One lysine stands out on this target, a probable glycine cleavage system H protein: it sits in the loop where such proteins typically carry their lipoyl cofactor. Our starting design, a 78-residue minibinder, lays two helices across that loop and its neighbors. Every structure and outcome here is computed, and no binding has been measured.

Target: MKVEGYEVKEGFYYTATHEWASVEGAKIRIGLSDFAQKSLHEIVFVELPHKGAKVSQKNSIGTVESVKAVSEVFSPVSGEIIEVNEKLLDKPELINEKPYEEGWIAIIKADKIHADLKNLMNTENYMHHVKEEAKKH

Starting binder: SLEAYMEIVRKALDLLGRLIEEFAEDLREAIGRGSEERIRKAIEDFPREVATLFELYDRQFEQQAEREREERRRRRRR

Predicted structure:
């Protein structure tokens, strides 16, 4: 789906800071949205969270950097980091090219998935959020 | 590996080339419009972006070296 020229993936959940969460059975995959990667421009460097780290919803778990901008990655859910996308160390541009696919950042084993999902935007709510964010620049 | 470092350099050179082209286009457009504000912004932004480019790729070199040290340590634990 598209809003203001930005892709939005159906069935994903989103934060106000443009992280996505995909529910995959008992696991939550996360990454940055198309809006986020376009706002960052060409990404050059990624700091990934550590495998085994305990994280809380809305806390910073890593950073993504380009020559034009730096963004913290905030966790959409609370839990434990069980996998990280180490390909991003070699090919950070995967976040630009395939933000919803190969550009995933981490997989979290969620503690309180139902409570955390209630704090996130569904696809429709996130499309409205992107429309408002696009007006700011 | 040497191949990994050469790829980092190649990517850095490609991005630098694009930054130079973007700067030239932005500056030409700003001059054509007579926009002193846009001219000043382009001249301020370009050197900063170049400095950031080299800082980020230097960090990529450091990150690659750390990964290779970790790989050598894992192989010794056989």
């Amino acid at each position: 789906m598209k809003v203001e020229g930005y892709e939005v993936k159906e069935g994903f959940y989103y934060t106000a800071t443009h992280e996505w969460a995909s529910v995959e059975g008992a696991k939550i995959r996360i990454g940055l949205s198309d809006f986020a990667q376009k706002s960052l421009h060409e990404i050059v460097f990624v700091e990934l969270p550590h495998k085994g780290a305990k994280v809380s919803q809305k806390n910073s778990i890593g950073t993504v950097e380009s020559v034009k901008a730096v963004s913290e990655v905030f966790s959409p859910v609370s839990g434990e980091i069980i996998e990280v996308n180490e390909k991003l160390l070699d090919k950070p541009e995967l976040i630009n090219e395939k933000p919803y696919e190969e550009g995933w950042i981490a997989i979290i084993k969620a503690d309180k998935i139902h409570a955390d999902l209630k704090n996130l935007m569904n696809t429709e709510n996130y499309m409205h959020h992107v429309k408002e964010e696009a007006k700011k620049h | 590996s040497l191949e990994a470092y050469m790829e980092i350099v190649r990517k850095a050179l490609d991005l630098l080339g694009r930054l130079i082209e973007e700067f030239a286009e932005d500056l030409r457009e700003a001059i054509g419009r007579g926009s002193e504000e846009r001219i000043r912004k382009a001249i301020e932004d370009f050197p900063r972006e170049v400095a950031t480019l080299f800082e980020l790729y230097d960090r990529q070199f450091e990150q690659q070296a750390e990964r290779e040290r970790e790989e050598r340590r894992r192989r010794r634990r056989r």

The lysine is the target's K68. The site also offers greasy side chains (V44 and F45 on a strand, V67 on the loop, L89 on a helix) and acidic ones, including E42, E65, D90 and E93. Each trial mutates the best design so far, initially the starting binder, and is compared with it.

## Trial 1: Positions 49 and 56

What does E49L/L56V do to the binder's second helix?

Prediction: a large loss. E49 forms a salt bridge with the target's K68, while L56 nestles against its V44, E65, S66 and V67. Leucine cannot supply the charge, and valine has less reach. The variant has no reliable pose, so its new contacts are unknown.

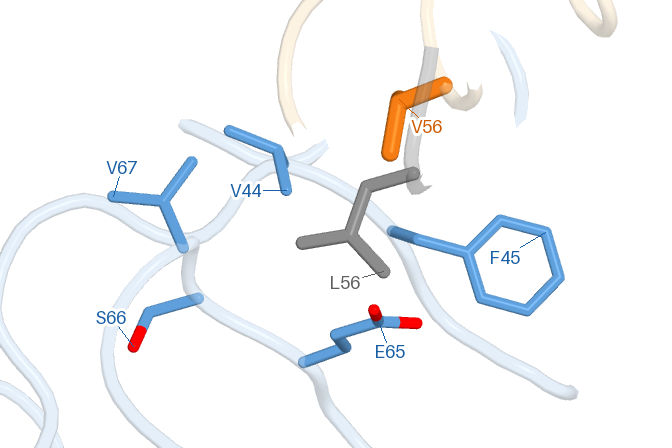
L56V beside the target's V44, E65, S66 and V67, with the old side chain gray, the new one orange and target residues blue. In every panel, a dashed line is a polar contact in that particular model; a bond that most other predictions lack is treated as absent in the text.

## Trial 2: A lysine at 49

How about E49K/L56V?

Prediction: it ranks far worse, again without a trustworthy pose. A positive charge replaces the partner of the target's K68, which could mean repulsion. Both trials share L56V, though, so the shorter side chain might explain both losses.

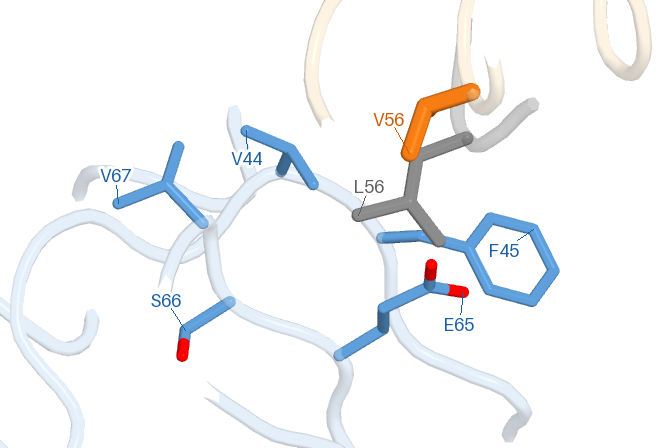
L56V with the target's V44, F45, E65, S66 and V67.

## Trial 3: Both helices

What happens with L15V/R18M/R67S?

Prediction: the design comes out far behind, its placement uncertain. L15, on the first helix, only grazes the target. The arginines do more: R18 pairs with the target's E42, and R67, on the second helix, with its D90. Neither methionine nor serine can form those salt bridges.

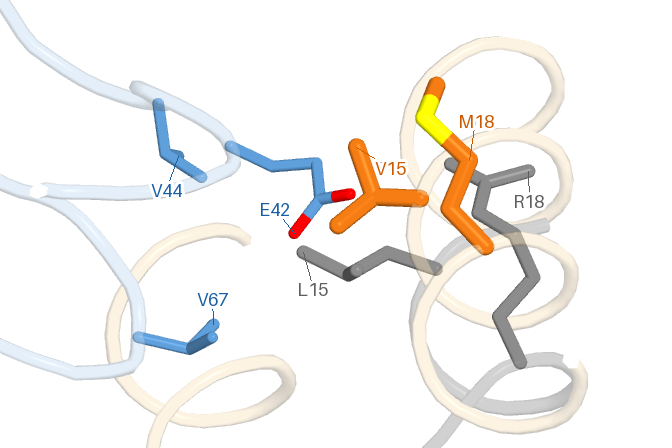
L15V and R18M near the target's E42, V44 and V67.

## Trial 4: Positions 38 and 59

How does R38A/R59K fare?

Prediction: a gain, making this the best design so far. Position 38, on the second helix, has no consistent target contact before or after. Further along, K59 preserves arginine's packing on the target's F45 and its salt bridge to E65, but drops the one to E47. Lysine still offers a hydrocarbon stem with a positive tip, yet these contacts don't explain the improvement, and neither mutation is tested alone. Both carry forward.

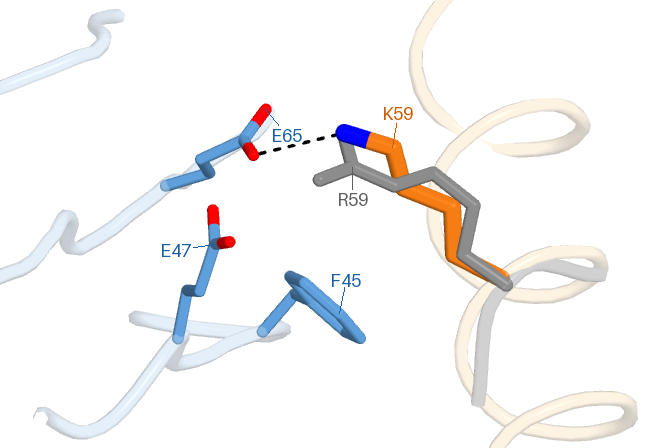
R59K with the target's F45, E47 and E65.

## Trial 5: Aromatic side chains

Does the second helix accommodate Y57F/Q60W/Q63Y?

Prediction: this is a much poorer predicted binder, with no dependable pose. Y57 rests on the target's V44. In the best design so far, Q60 and Q63 hydrogen bond to the target backbone at V44 and V46, respectively. Bulky rings may crowd this strand and disrupt those bonds.

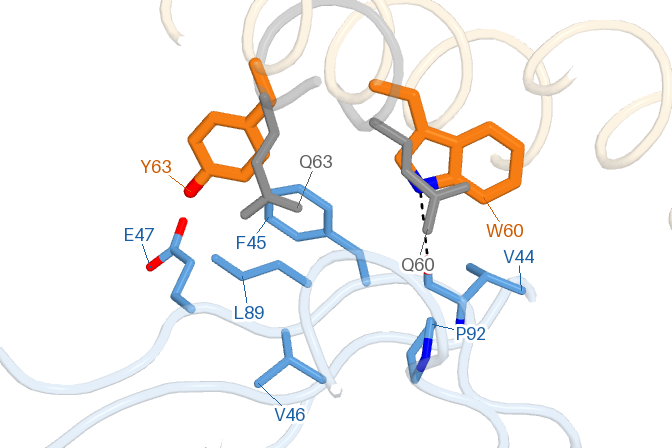
Q60W and Q63Y near the target's V44, F45, V46 and L89.

## Trial 6: Positions 22, 56 and 64

What about E22M/L56F/Q64N?

Prediction: computed to be strongly unfavorable. E22, on the first helix, provides another salt bridge to the target's K68, which methionine cannot make. Phenylalanine may be too large for L56's niche, while Q64 merely brushes the target's D90. No convincing pose emerges to test these explanations.

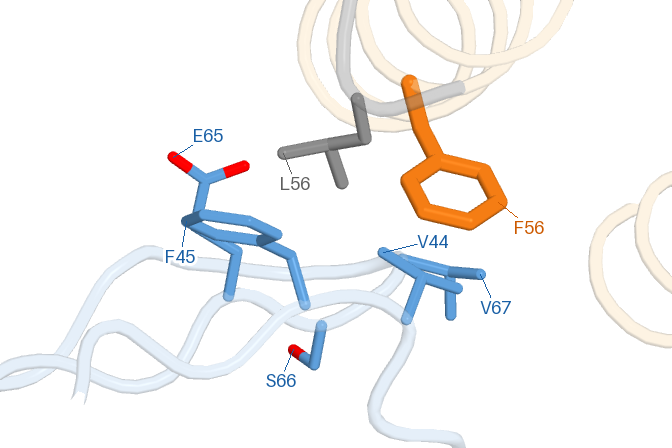
L56F against the target's V44, E65, S66 and V67.

## Trial 7: Positions 19, 22 and 63

Where does L19E/E22L/Q63V land?

Prediction: far behind, with its position unresolved. The first-helix mutations put a charge where L19 meets the target's V67, and a greasy group where E22 meets its K68. Both look mismatched. Valine also lacks Q63's hydrogen-bonding amide.

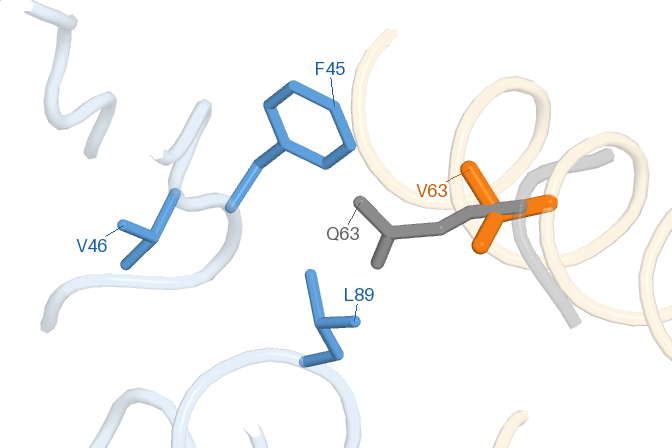
Q63V near the target's F45, V46 and L89.

## Trial 8: Along the second helix

What comes of K59R/Q63V/R67Y?

Prediction: it ranks much worse. R59 retains the contacts with the target's F45 and E65. V63, however, loses the hydrogen bond to its V46 and the packing on L89, and only skims F45. Y67 has no steady contact, whereas arginine reached the target's L89 and D90. Those losses plausibly outweigh new packing between the binder's L15 and the target's E42.

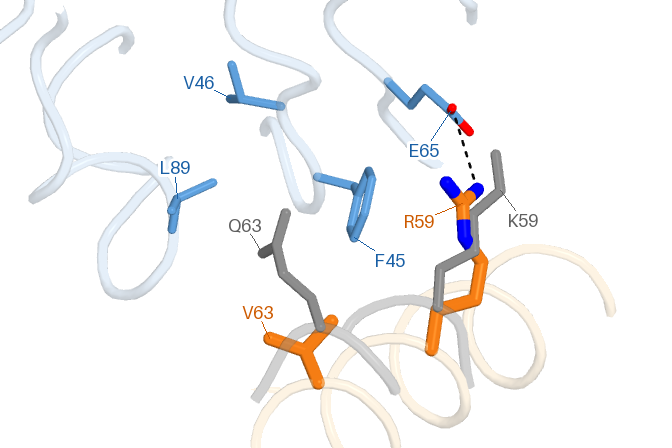
K59R and Q63V with the target's F45, V46, E65 and L89.

## Trial 9: Smaller side chains

How does the binder take R18N/L19V/E49S?

Prediction: a steep loss, and no credible pose. Asparagine and serine remove the charges that pair with the target's E42 and K68, while valine shortens the side chain touching its V67. The loops may simply have too little holding them.

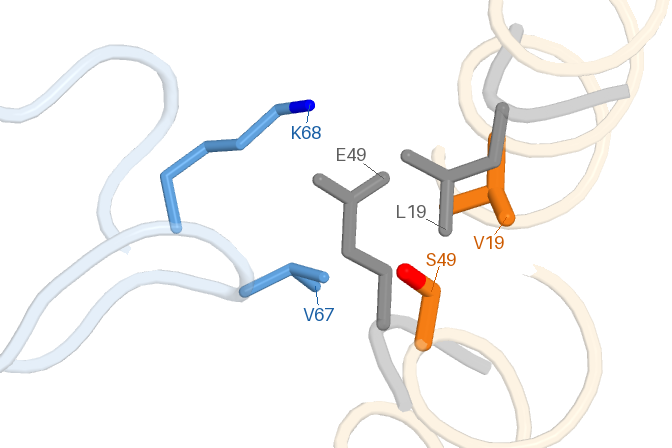
L19V and E49S beside the target's V67 and K68.

## Trial 10: Positions 22 and 67

What is the effect of E22F/R67A?

Prediction: the pair is computed to be highly unfavorable, leaving the pose in doubt. Each mutation removes a salt-bridge partner, E22 for the target's K68 and R67 for its D90. Alanine is also probably too short to reach the target's L89.

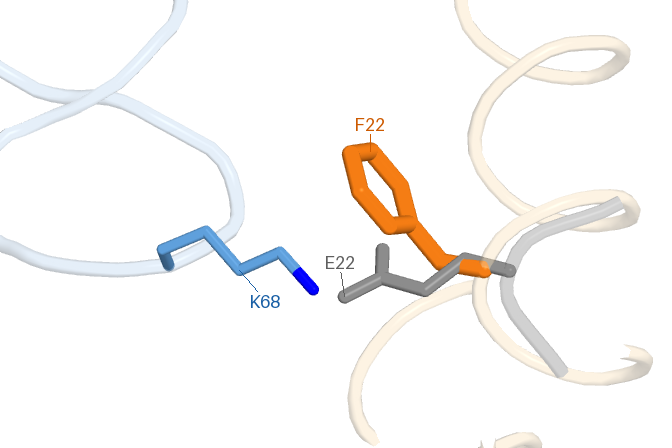
E22F near the target's K68, overlaid on the earlier pose.

## Trial 11: Positions 53 and 59

Does L53I/K59F suit the site?

Prediction: it makes a far poorer predicted binder, with no settled placement. L53, on the second helix, touches the target's V67, and isoleucine branches differently. Phenylalanine could in principle pack against the target's F45, but cannot replace K59's salt bridge to E65.

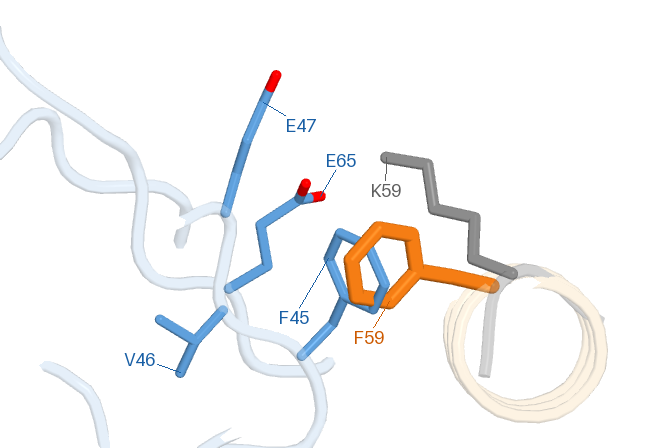
K59F near the target's F45 and E65, overlaid on the earlier pose.

## Trial 12: Neighbors on the first helix

What follows from R18Y/L19K?

Prediction: a large drop in rank, without a reliable pose. The positive charge effectively moves one position along. That removes the arginine paired with the target's E42 and puts lysine by its greasy V67, probably a poor exchange.

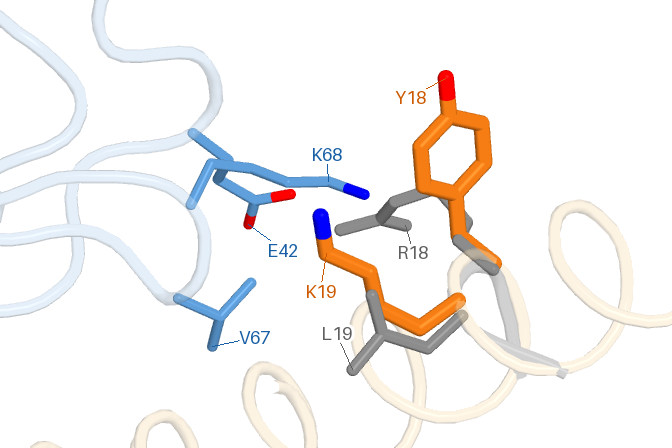
R18Y and L19K near the target's E42, V67 and K68, overlaid on the earlier pose.

## Trial 13: Positions 11, 15 and 67

How does K11M/L15K/R67N compare?

Prediction: it comes out far behind, and the pose is uncertain. K11, on the first helix, bonds to the target's D90 backbone and pairs with its E93. Replacing both K11 and R67 strips the positive charges from this acidic patch. The new K15, whose position faces the target's E42, V44 and V67, apparently cannot compensate.

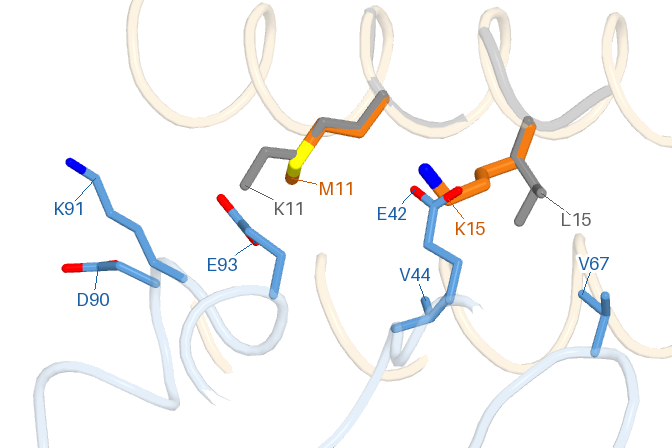
K11M and L15K near the target's E42, V44, D90 and E93, overlaid on the earlier pose.

## Trial 14: Charge reversals

What does R18E/K59E do?

Prediction: a heavy loss, with no believable pose. R18 and K59 pair with the target's E42 and E65. Glutamates would set acid against acid at both places, making repulsion a likely explanation.

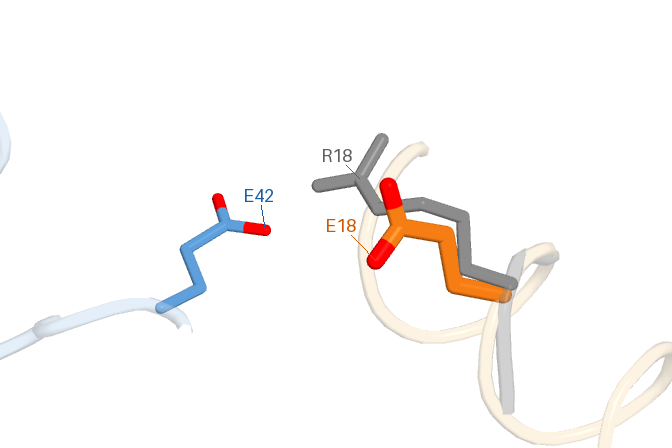
R18E beside the target's E42, overlaid on the earlier pose.

## Trial 15: Positions 18, 19 and 59

And R18N/L19I/K59Y?

Prediction: this combination ranks far worse and cannot be placed with confidence. Isoleucine keeps position 19 greasy for the target's V67. Asparagine and tyrosine are neutral, however, so losing the salt bridges to its E42 and E65 may matter more.

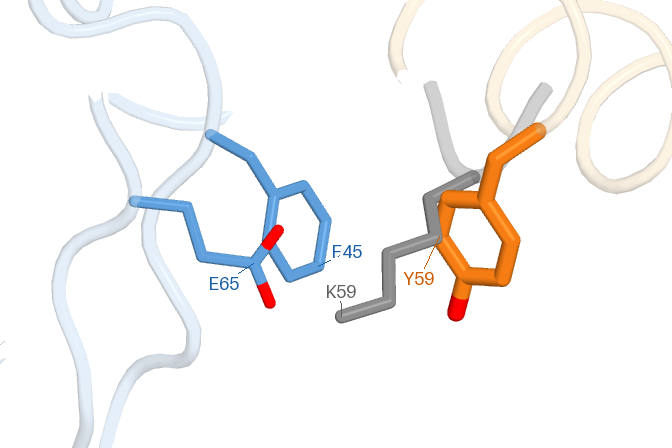
K59Y with the target's F45 and E65.

## Trial 16: Aliphatic side chains

How does T52V/Q60L/Q63I perform?

Prediction: computed to be very unfavorable. V52, on the second helix, touches the target's V67 just as threonine did. L60 only grazes its V44 and F45, and I63 keeps F45 but loses L89. Both glutamines' hydrogen bonds to the target backbone disappear, a likely cost. Elsewhere, the binder's R67 stops packing on the target's L89, while L15 gains contact with its E42.

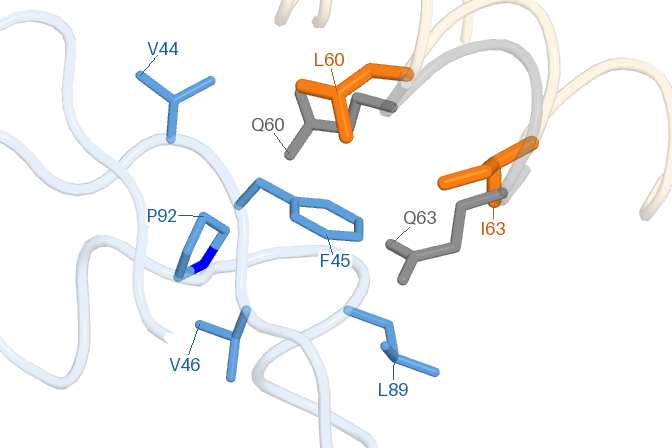
Q60L and Q63I with the target's V44, F45, V46 and L89.

## Trial 17: Positions 15 and 59

What changes with L15Y/K59N?

Prediction: the result is a much poorer predicted binder, lacking a dependable pose. Tyrosine adds bulk where L15 lightly touches the target's E42, V44 and V67. Asparagine lacks both the length that K59 lays against the target's F45 and the charge it offers E65. Either could be responsible.

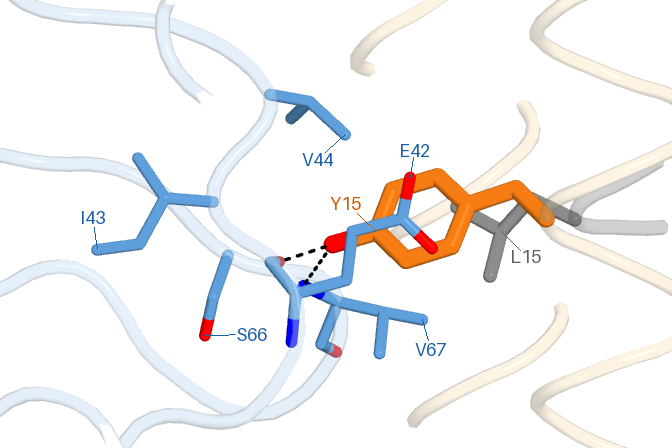
L15Y near the target's E42, V44 and V67.

## Trial 18: Positions 11 and 56

Where does K11L/L56I rank?

Prediction: far lower, with no clear placement. Leucine cannot make K11's polar contacts with the target's D90 and E93. Isoleucine matches L56 in size but branches nearer the backbone, which may fit poorly between the target's V44 and V67.

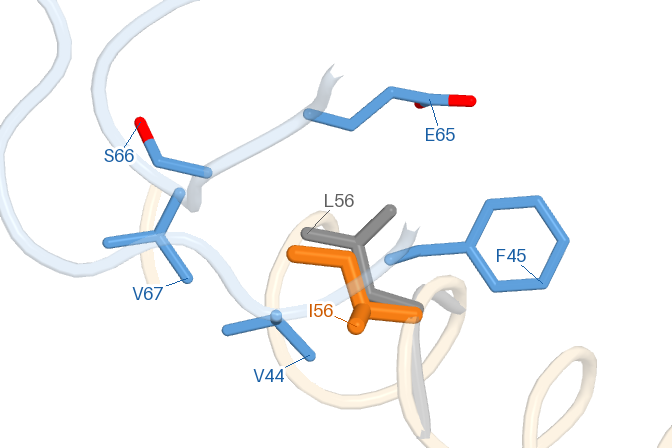
L56I by the target's V44, E65, S66 and V67, overlaid on the earlier pose.

## Trial 19: Positions 20, 60 and 72

What does I20T/Q60R/R72A bring?

Prediction: it comes out ahead, and all three mutations are kept. Positions 20 (first helix) and 72 (second) make no steady target contact before or after. R60 retains glutamine's hydrogen bond to the target's V44 backbone, adds bonds to the backbone of L89 and D90, and packs against V44, F45 and P92. The binder's E49 also gains contact with the target's V67. Arginine's length and multiple donors plausibly let it bridge strand and helix, though no variant isolates its effect.

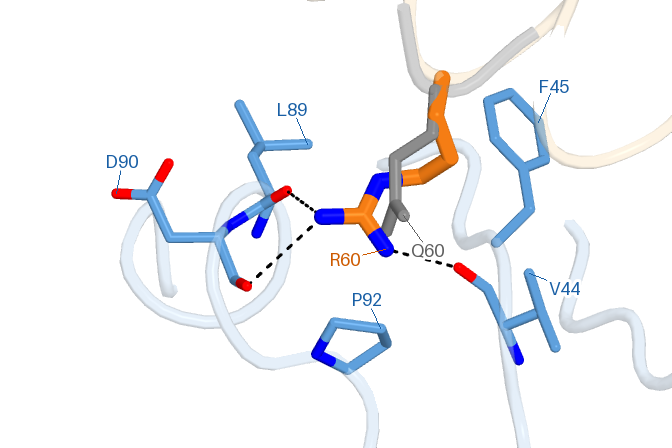
Q60R among the target's V44, F45, L89, D90 and P92.

## What this target wants

The best design overall carries I20T/R38A/R59K/Q60R/R72A. It ranks far better than the start, and its interface is predicted with confidence.

Final binder: SLEAYMEIVRKALDLLGRLTEEFAEDLREAIGRGSEEAIRKAIEDFPREVATLFELYDKRFEQQAEREREEARRRRRR

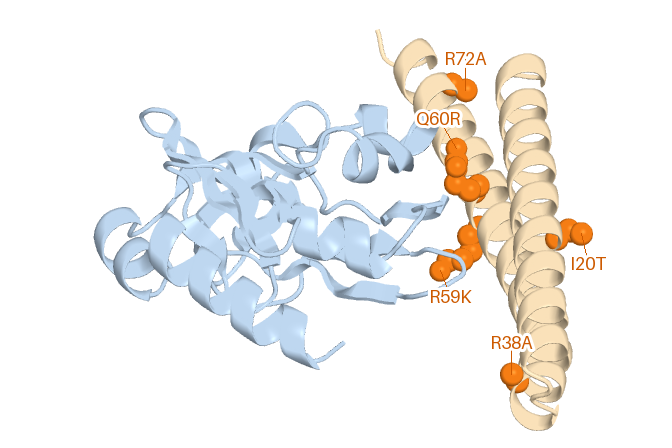
The final complex, with the target pale blue, the binder pale orange and side chains that differ from the start as orange spheres.

Every trial combines mutations, so preferences at single positions are inferences. The predictions favor a greasy center: binder L56 against the target's V44 and V67, supported by L19 and T52 on V67 and Y57 on V44. Every variant with valine, isoleucine or phenylalanine at 56 ranks far worse.

Along the target's strand, they favor long side chains with polar tips. Binder K59 covers F45 and pairs with E65, R60 links the backbone at V44 to that at L89 and D90, and Q63 bonds to V46's backbone while packing on F45 and L89. Aromatic or purely greasy replacements at these three positions appear only in losing designs.

Around the rim, they favor complementary charges: binder K11, R18 and R67 for the target's E93, E42 and D90, and binder E22 and E49 for its K68. The changes to avoid, on this computed evidence, are neutralizing or reversing those charges, putting charge against the target's V67, and trading backbone hydrogen bonds for hydrophobic bulk.